# Tuning a minibinder against a 2Fe-2S domain protein

The target was a 2Fe-2S iron-sulfur cluster binding domain-containing protein.

Target sequence: MERSSDRGSTASSSRTATVEYLNDEVVADRGWDPRDGEAFTRAATSDLPPEDYGTIEVERDEYVLEAAEAAGLDWPSSCRAGACTNCAAVVVEGEIDMELQQILSDEEVEQEDVVLTCIGTPASDRVKLLYNAKHRDRLQNRVI

Starting minibinder: PNHRYRKELDRLYREAIAELRRRGASPSKIRLVRRRYENLRRMKDGELAYRIFENFIELVMNQ

Every structure and outcome described here came from computational prediction, not from measurement.

## The middle of helix 2

All told, the binder's Arg36Met variant was predicted to bind far more weakly than the starting design, the initial baseline. Arg36 had hydrogen-bonded to the backbone of target Ala81 and Leu100, rested against Ala81 and formed a salt bridge with Glu99. Methionine has neither the charge nor the hydrogen-bond donors, which may explain why the variant could not be placed reliably.

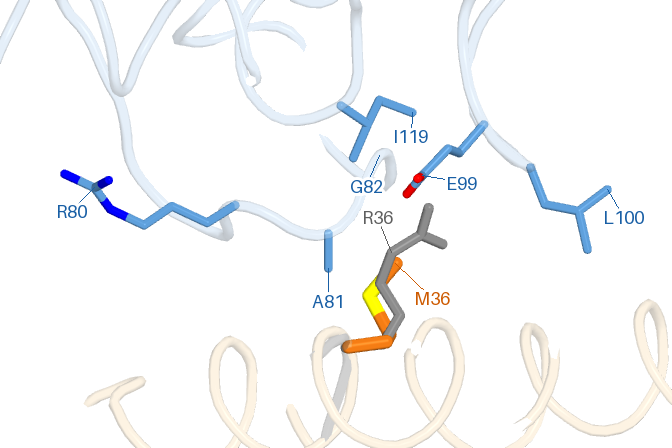
Arg36Met laid onto the baseline pose, with the old side chain gray, the new one orange and target residues, including Ala81, Glu99 and Leu100, blue. These views use one predicted model apiece and draw its polar contacts as dashes; a bond that most other predictions lack is treated as absent in the text.

Giving the binder Leu40Met resulted in a predicted loss of binding. Leu40 had sat against target Ala81, and with methionine the pose became uncertain. A branched, less flexible side chain may fit that small nonpolar patch better.

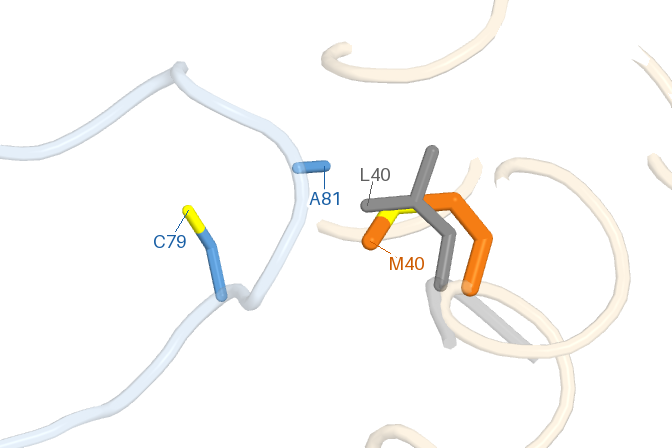
Leu40Met beside target Cys79 and Ala81.

Set against Arg36His, the baseline was by far the better predicted binder. No dependable pose emerged. Histidine is short and mostly neutral, so it probably could not span target Ala81, Glu99 and Leu100 as arginine had.

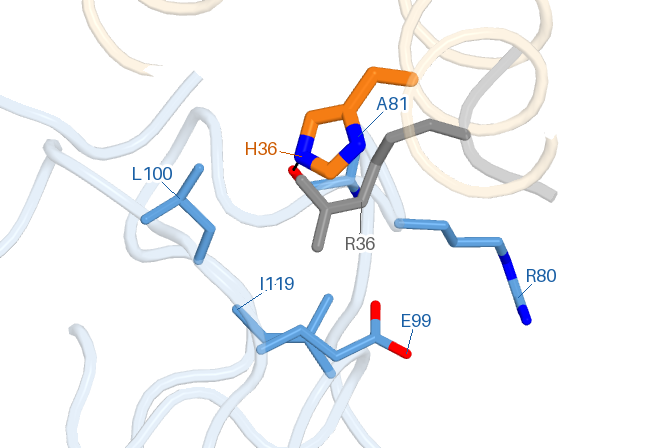
Arg36His near target Ala81, Glu99 and Leu100.

## Around target Glu99 and Leu100

Overall, the Val60Leu variant bound more strongly in the prediction. On binder helix 3, valine had only grazed target Leu100, whereas the longer leucine settled against it, plausibly burying more nonpolar surface. This variant became the baseline.

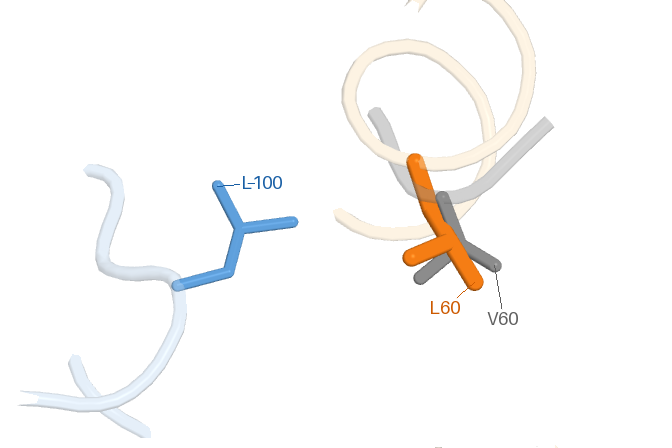
Val60Leu beside target Leu100.

Taking on Leu32Phe brought a large loss of modelled binding. Leu32, on binder helix 2, had leaned on target Glu99, but the variant found no convincing pose. A rigid ring may have been hard to accommodate there.

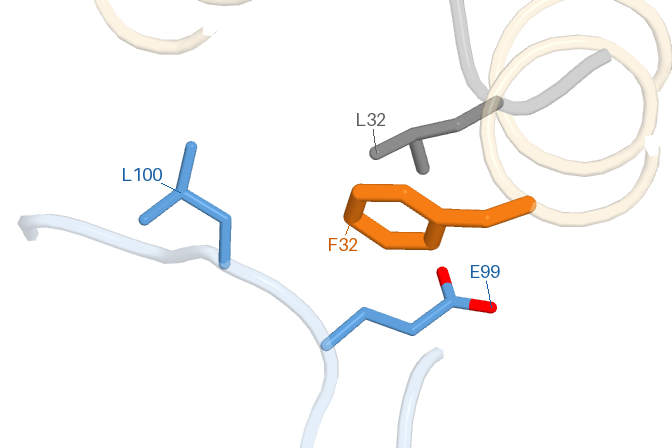
Leu32Phe beside target Glu99 and Leu100.

With Arg36Lys in place, predicted binding fell far short of the baseline. The pose was unreliable even though lysine kept the positive charge. Arginine's broad, forked tip therefore seemed important, since it could engage target Glu99 and the backbone of Ala81 and Leu100 together.

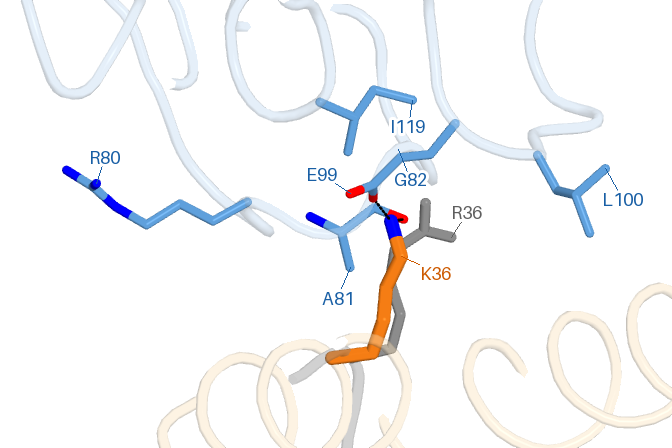
Arg36Lys near target Ala81, Glu99 and Leu100.

## Across helices 2 and 3 and their connecting loop

On balance, the Leu48Ala variant was computed to bind more weakly. Leu48, on binder helix 3, had brushed target Ile144, while alanine made no lasting contact. Binder Arg35, which in this baseline formed a salt bridge with target Glu99, switched to target Glu66. Either shift, or an effect on the binder's own fold, could have contributed.

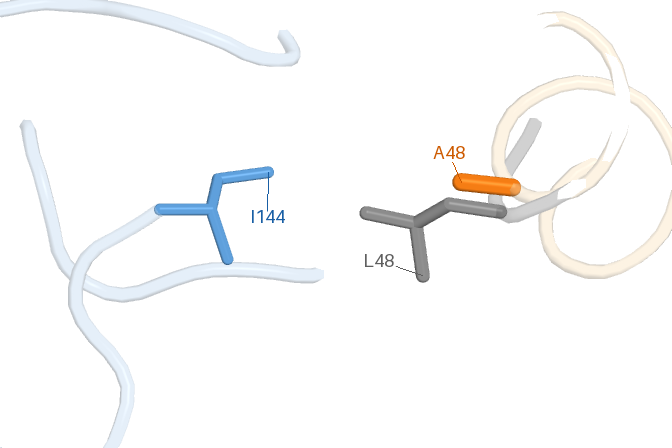
Leu48Ala beside target Ile144.

When the binder took on Arg36Glu, the result was a steep drop in predicted binding. Arginine's network gave way to an unresolved pose. Glutamate cannot donate the same hydrogen bonds, and its negative charge would be expected to repel target Glu99.

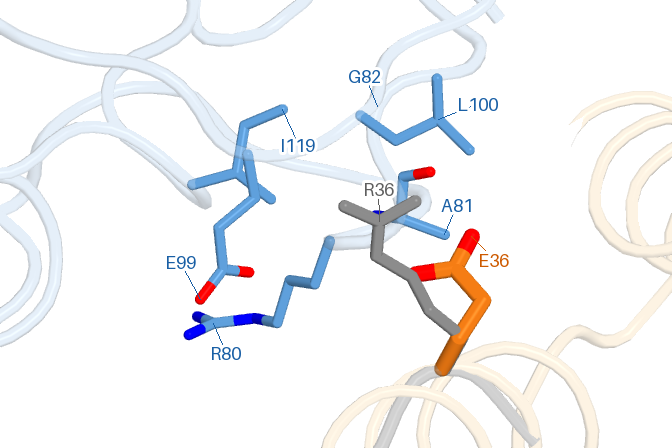
Arg36Glu laid onto the baseline pose, near target Ala81, Glu99 and Leu100.

Ile52Phe left the baseline as the better predicted binder. On helix 3, the phenylalanine kept isoleucine's contact with target Ala83 and the backbone hydrogen bond to Gln102, and also reached Cys79 and Ile144. Binder Phe56 gained a backbone hydrogen bond to target Gln102, while binder Arg35 lost its salt bridge to target Glu99. The contacts did not clearly explain the decline.

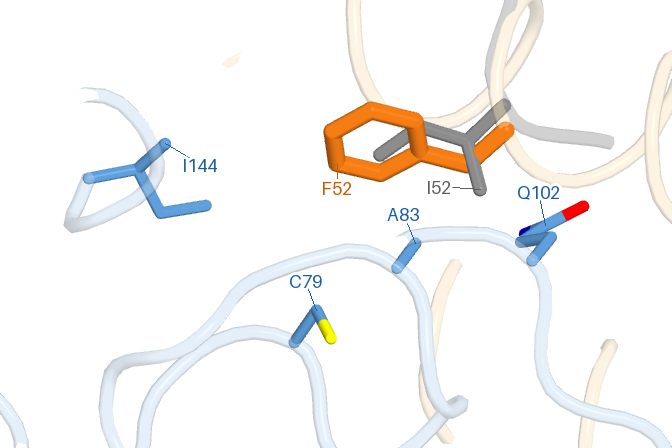
Ile52Phe among target Cys79, Ala83, Gln102 and Ile144.

All told, the Asn39Tyr variant was modelled as binding far more weakly. Asn39, on binder helix 2, had lain against target Arg80 and hydrogen-bonded to its backbone. Tyrosine gave no trustworthy pose, perhaps because its large ring could not reproduce that close polar contact.

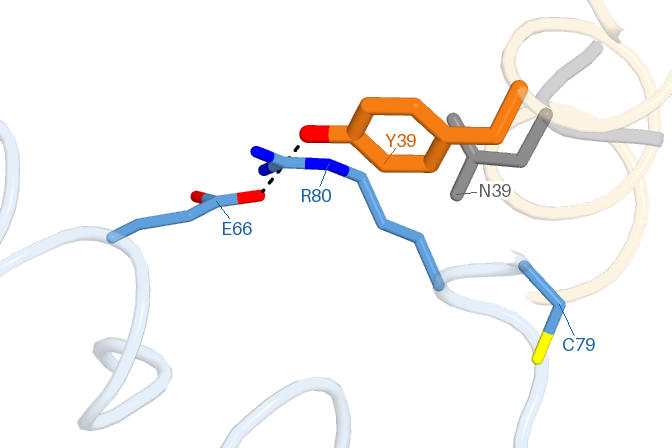
Asn39Tyr near target Glu66, Cys79 and Arg80.

Adopting Met43Leu made essentially no difference to predicted binding. In the binder's loop, methionine had rested on target Cys79, whereas leucine only skimmed Ser78 and Cys79. Binder Arg35 and Arg36 lost their salt bridges to target Glu99, but Arg36 gained a hydrogen bond to its backbone, and binder Gln63 met target Leu100. These shifts may have cancelled out, and the change was not kept.

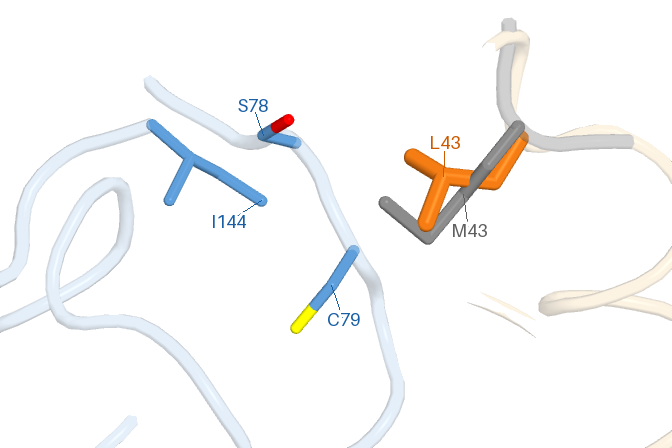
Met43Leu near target Ser78, Cys79 and Ile144.

## Along helix 2

Compared with Arg35Leu, the baseline was expected to bind far better. Binder Arg35 had pressed against target Tyr63, hydrogen-bonded to it and paired with Glu99. Leucine left the pose in doubt, suggesting that nonpolar contact could not replace arginine's reach and polar tip.

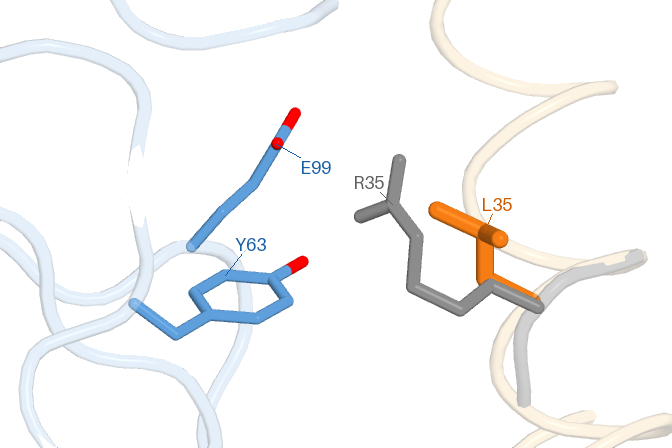
Arg35Leu beside target Tyr63 and Glu99.

Overall, the Leu32Met variant was predicted to bind more strongly. Methionine lay against target Glu99, as leucine had, while binder Arg35 moved its salt bridge from Glu99 to target Glu66 and gained a hydrogen bond to the backbone of target Cys118. A flexible, unbranched neighbour may have allowed that arrangement. The switch to Glu66 was probably not enough by itself, since Leu48Ala had also produced it. Leu32Met joined Val60Leu in the baseline.

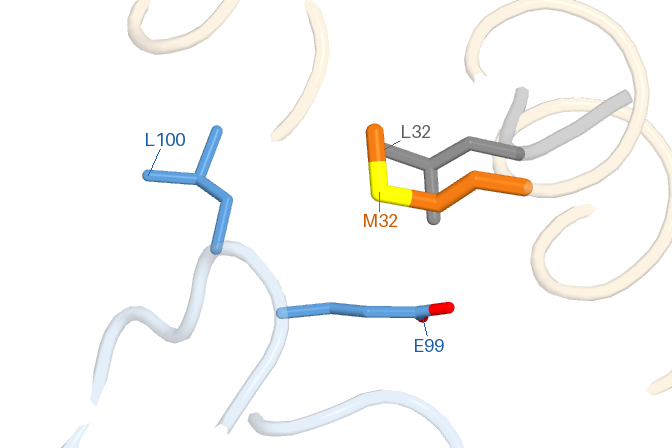
Leu32Met beside target Glu99 and Leu100.

Giving this binder Met32His caused a large loss of computed binding. Histidine kept the contact with target Glu99 and added a hydrogen bond to it, but binder Asn55 lost both its packing and its hydrogen bond with target Gln102. Together with Leu32Phe, this suggested that rings suited position 32 poorly.

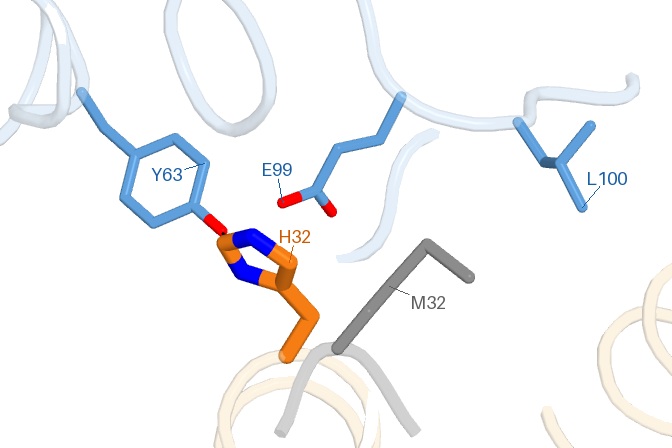
Met32His near target Tyr63, Glu99 and Leu100.

When Asn39Arg went in, the baseline remained the stronger predicted binder. The new arginine preserved asparagine's contacts with target Arg80 and reached Tyr63. It also took over the salt bridge to target Glu66 and the hydrogen bond to the Cys118 backbone, both of which binder Arg35 lost. The two arginines seemed to compete for the same partners.

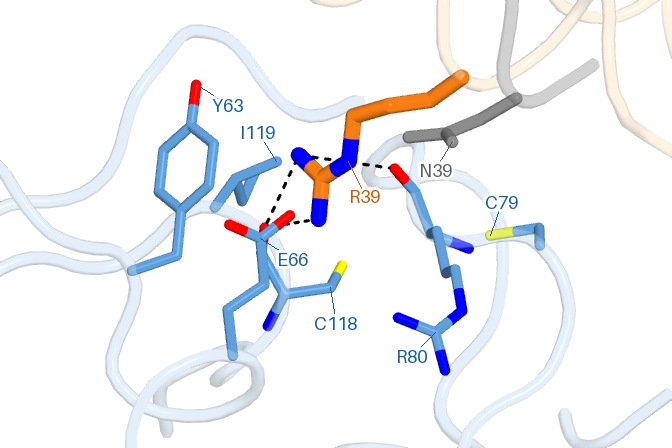
Asn39Arg among target Tyr63, Glu66, Arg80 and Cys118.

All told, Arg36His, now made on the updated baseline, again bound far more weakly in the prediction. Histidine still touched target Ala81 but lacked arginine's backbone hydrogen bonds and salt bridge. On helix 3, binder Ile52 lost its backbone hydrogen bond to target Gln102, and binder Asn55 stopped packing there. Binder Phe56 came away from target Leu100, although binder Gln63 gained contact with it. Arg36 thus appeared to help seat both helices.

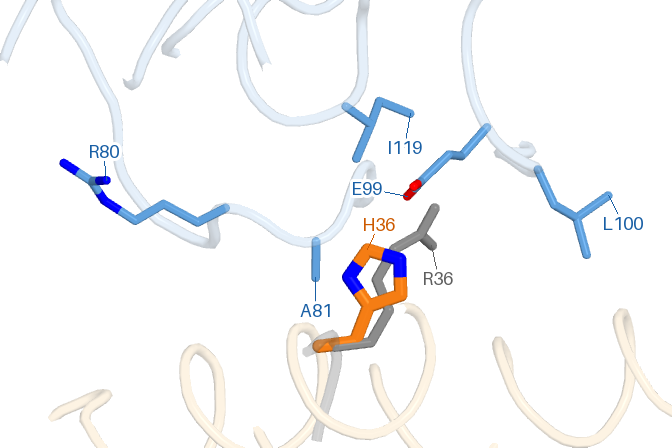
Arg36His near target Arg80, Ala81, Glu99 and Leu100.

Taking on Arg31Gly left modelled binding about the same. Neither arginine nor glycine at this binder position held a persistent contact with the target, which probably explained the indifference. The baseline kept Arg31.

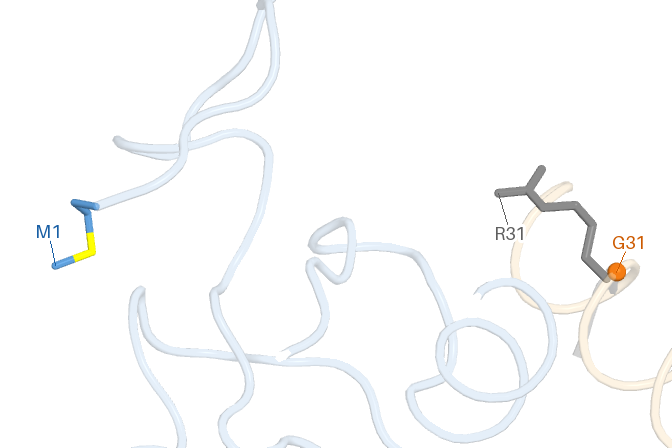
Arg31Gly with target Met1.

## The interface as a whole

The best design carried Val60Leu and Leu32Met. It was predicted to bind far better than the starting design, with a confidently modelled interface.

Final sequence: PNHRYRKELDRLYREAIAELRRRGASPSKIRMVRRRYENLRRMKDGELAYRIFENFIELLMNQ

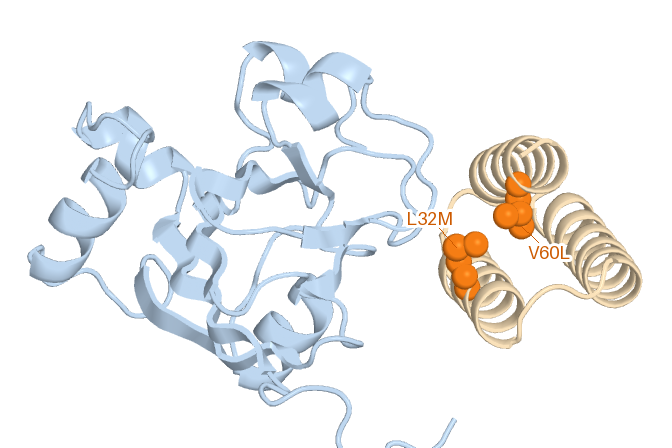
The final complex, with the target pale blue, the binder pale orange and the side chains changed by Leu32Met and Val60Leu as orange spheres.

The predictions favored a precise set of polar side chains on binder helix 2. Arg36 tied together target Ala81, Glu99 and Leu100, and no replacement tried came close, including lysine. Binder Arg35 reached target Tyr63, Glu66 and Cys118, while the small amide of binder Asn39 suited the backbone of target Arg80.

Around these, the predictions favored nonpolar side chains of particular shapes: flexible methionine at binder position 32 against target Glu99, leucine at 40 against Ala81, and isoleucine at 52 against Ala83. Leucine was preferred to alanine at 48 and to valine at 60, where it joined binder Phe56 and Leu59 around target Leu100. Binder Asn55 held target Gln102, though positions 55, 56 and 59 were never varied. Position 43 tolerated leucine, and position 31 tolerated glycine.

The changes to avoid, as far as the predictions went, were giving up arginine at binder position 35 or 36, placing rings at 32, 39 or 52, and adding an arginine at 39 that reached for partners Arg35 already held.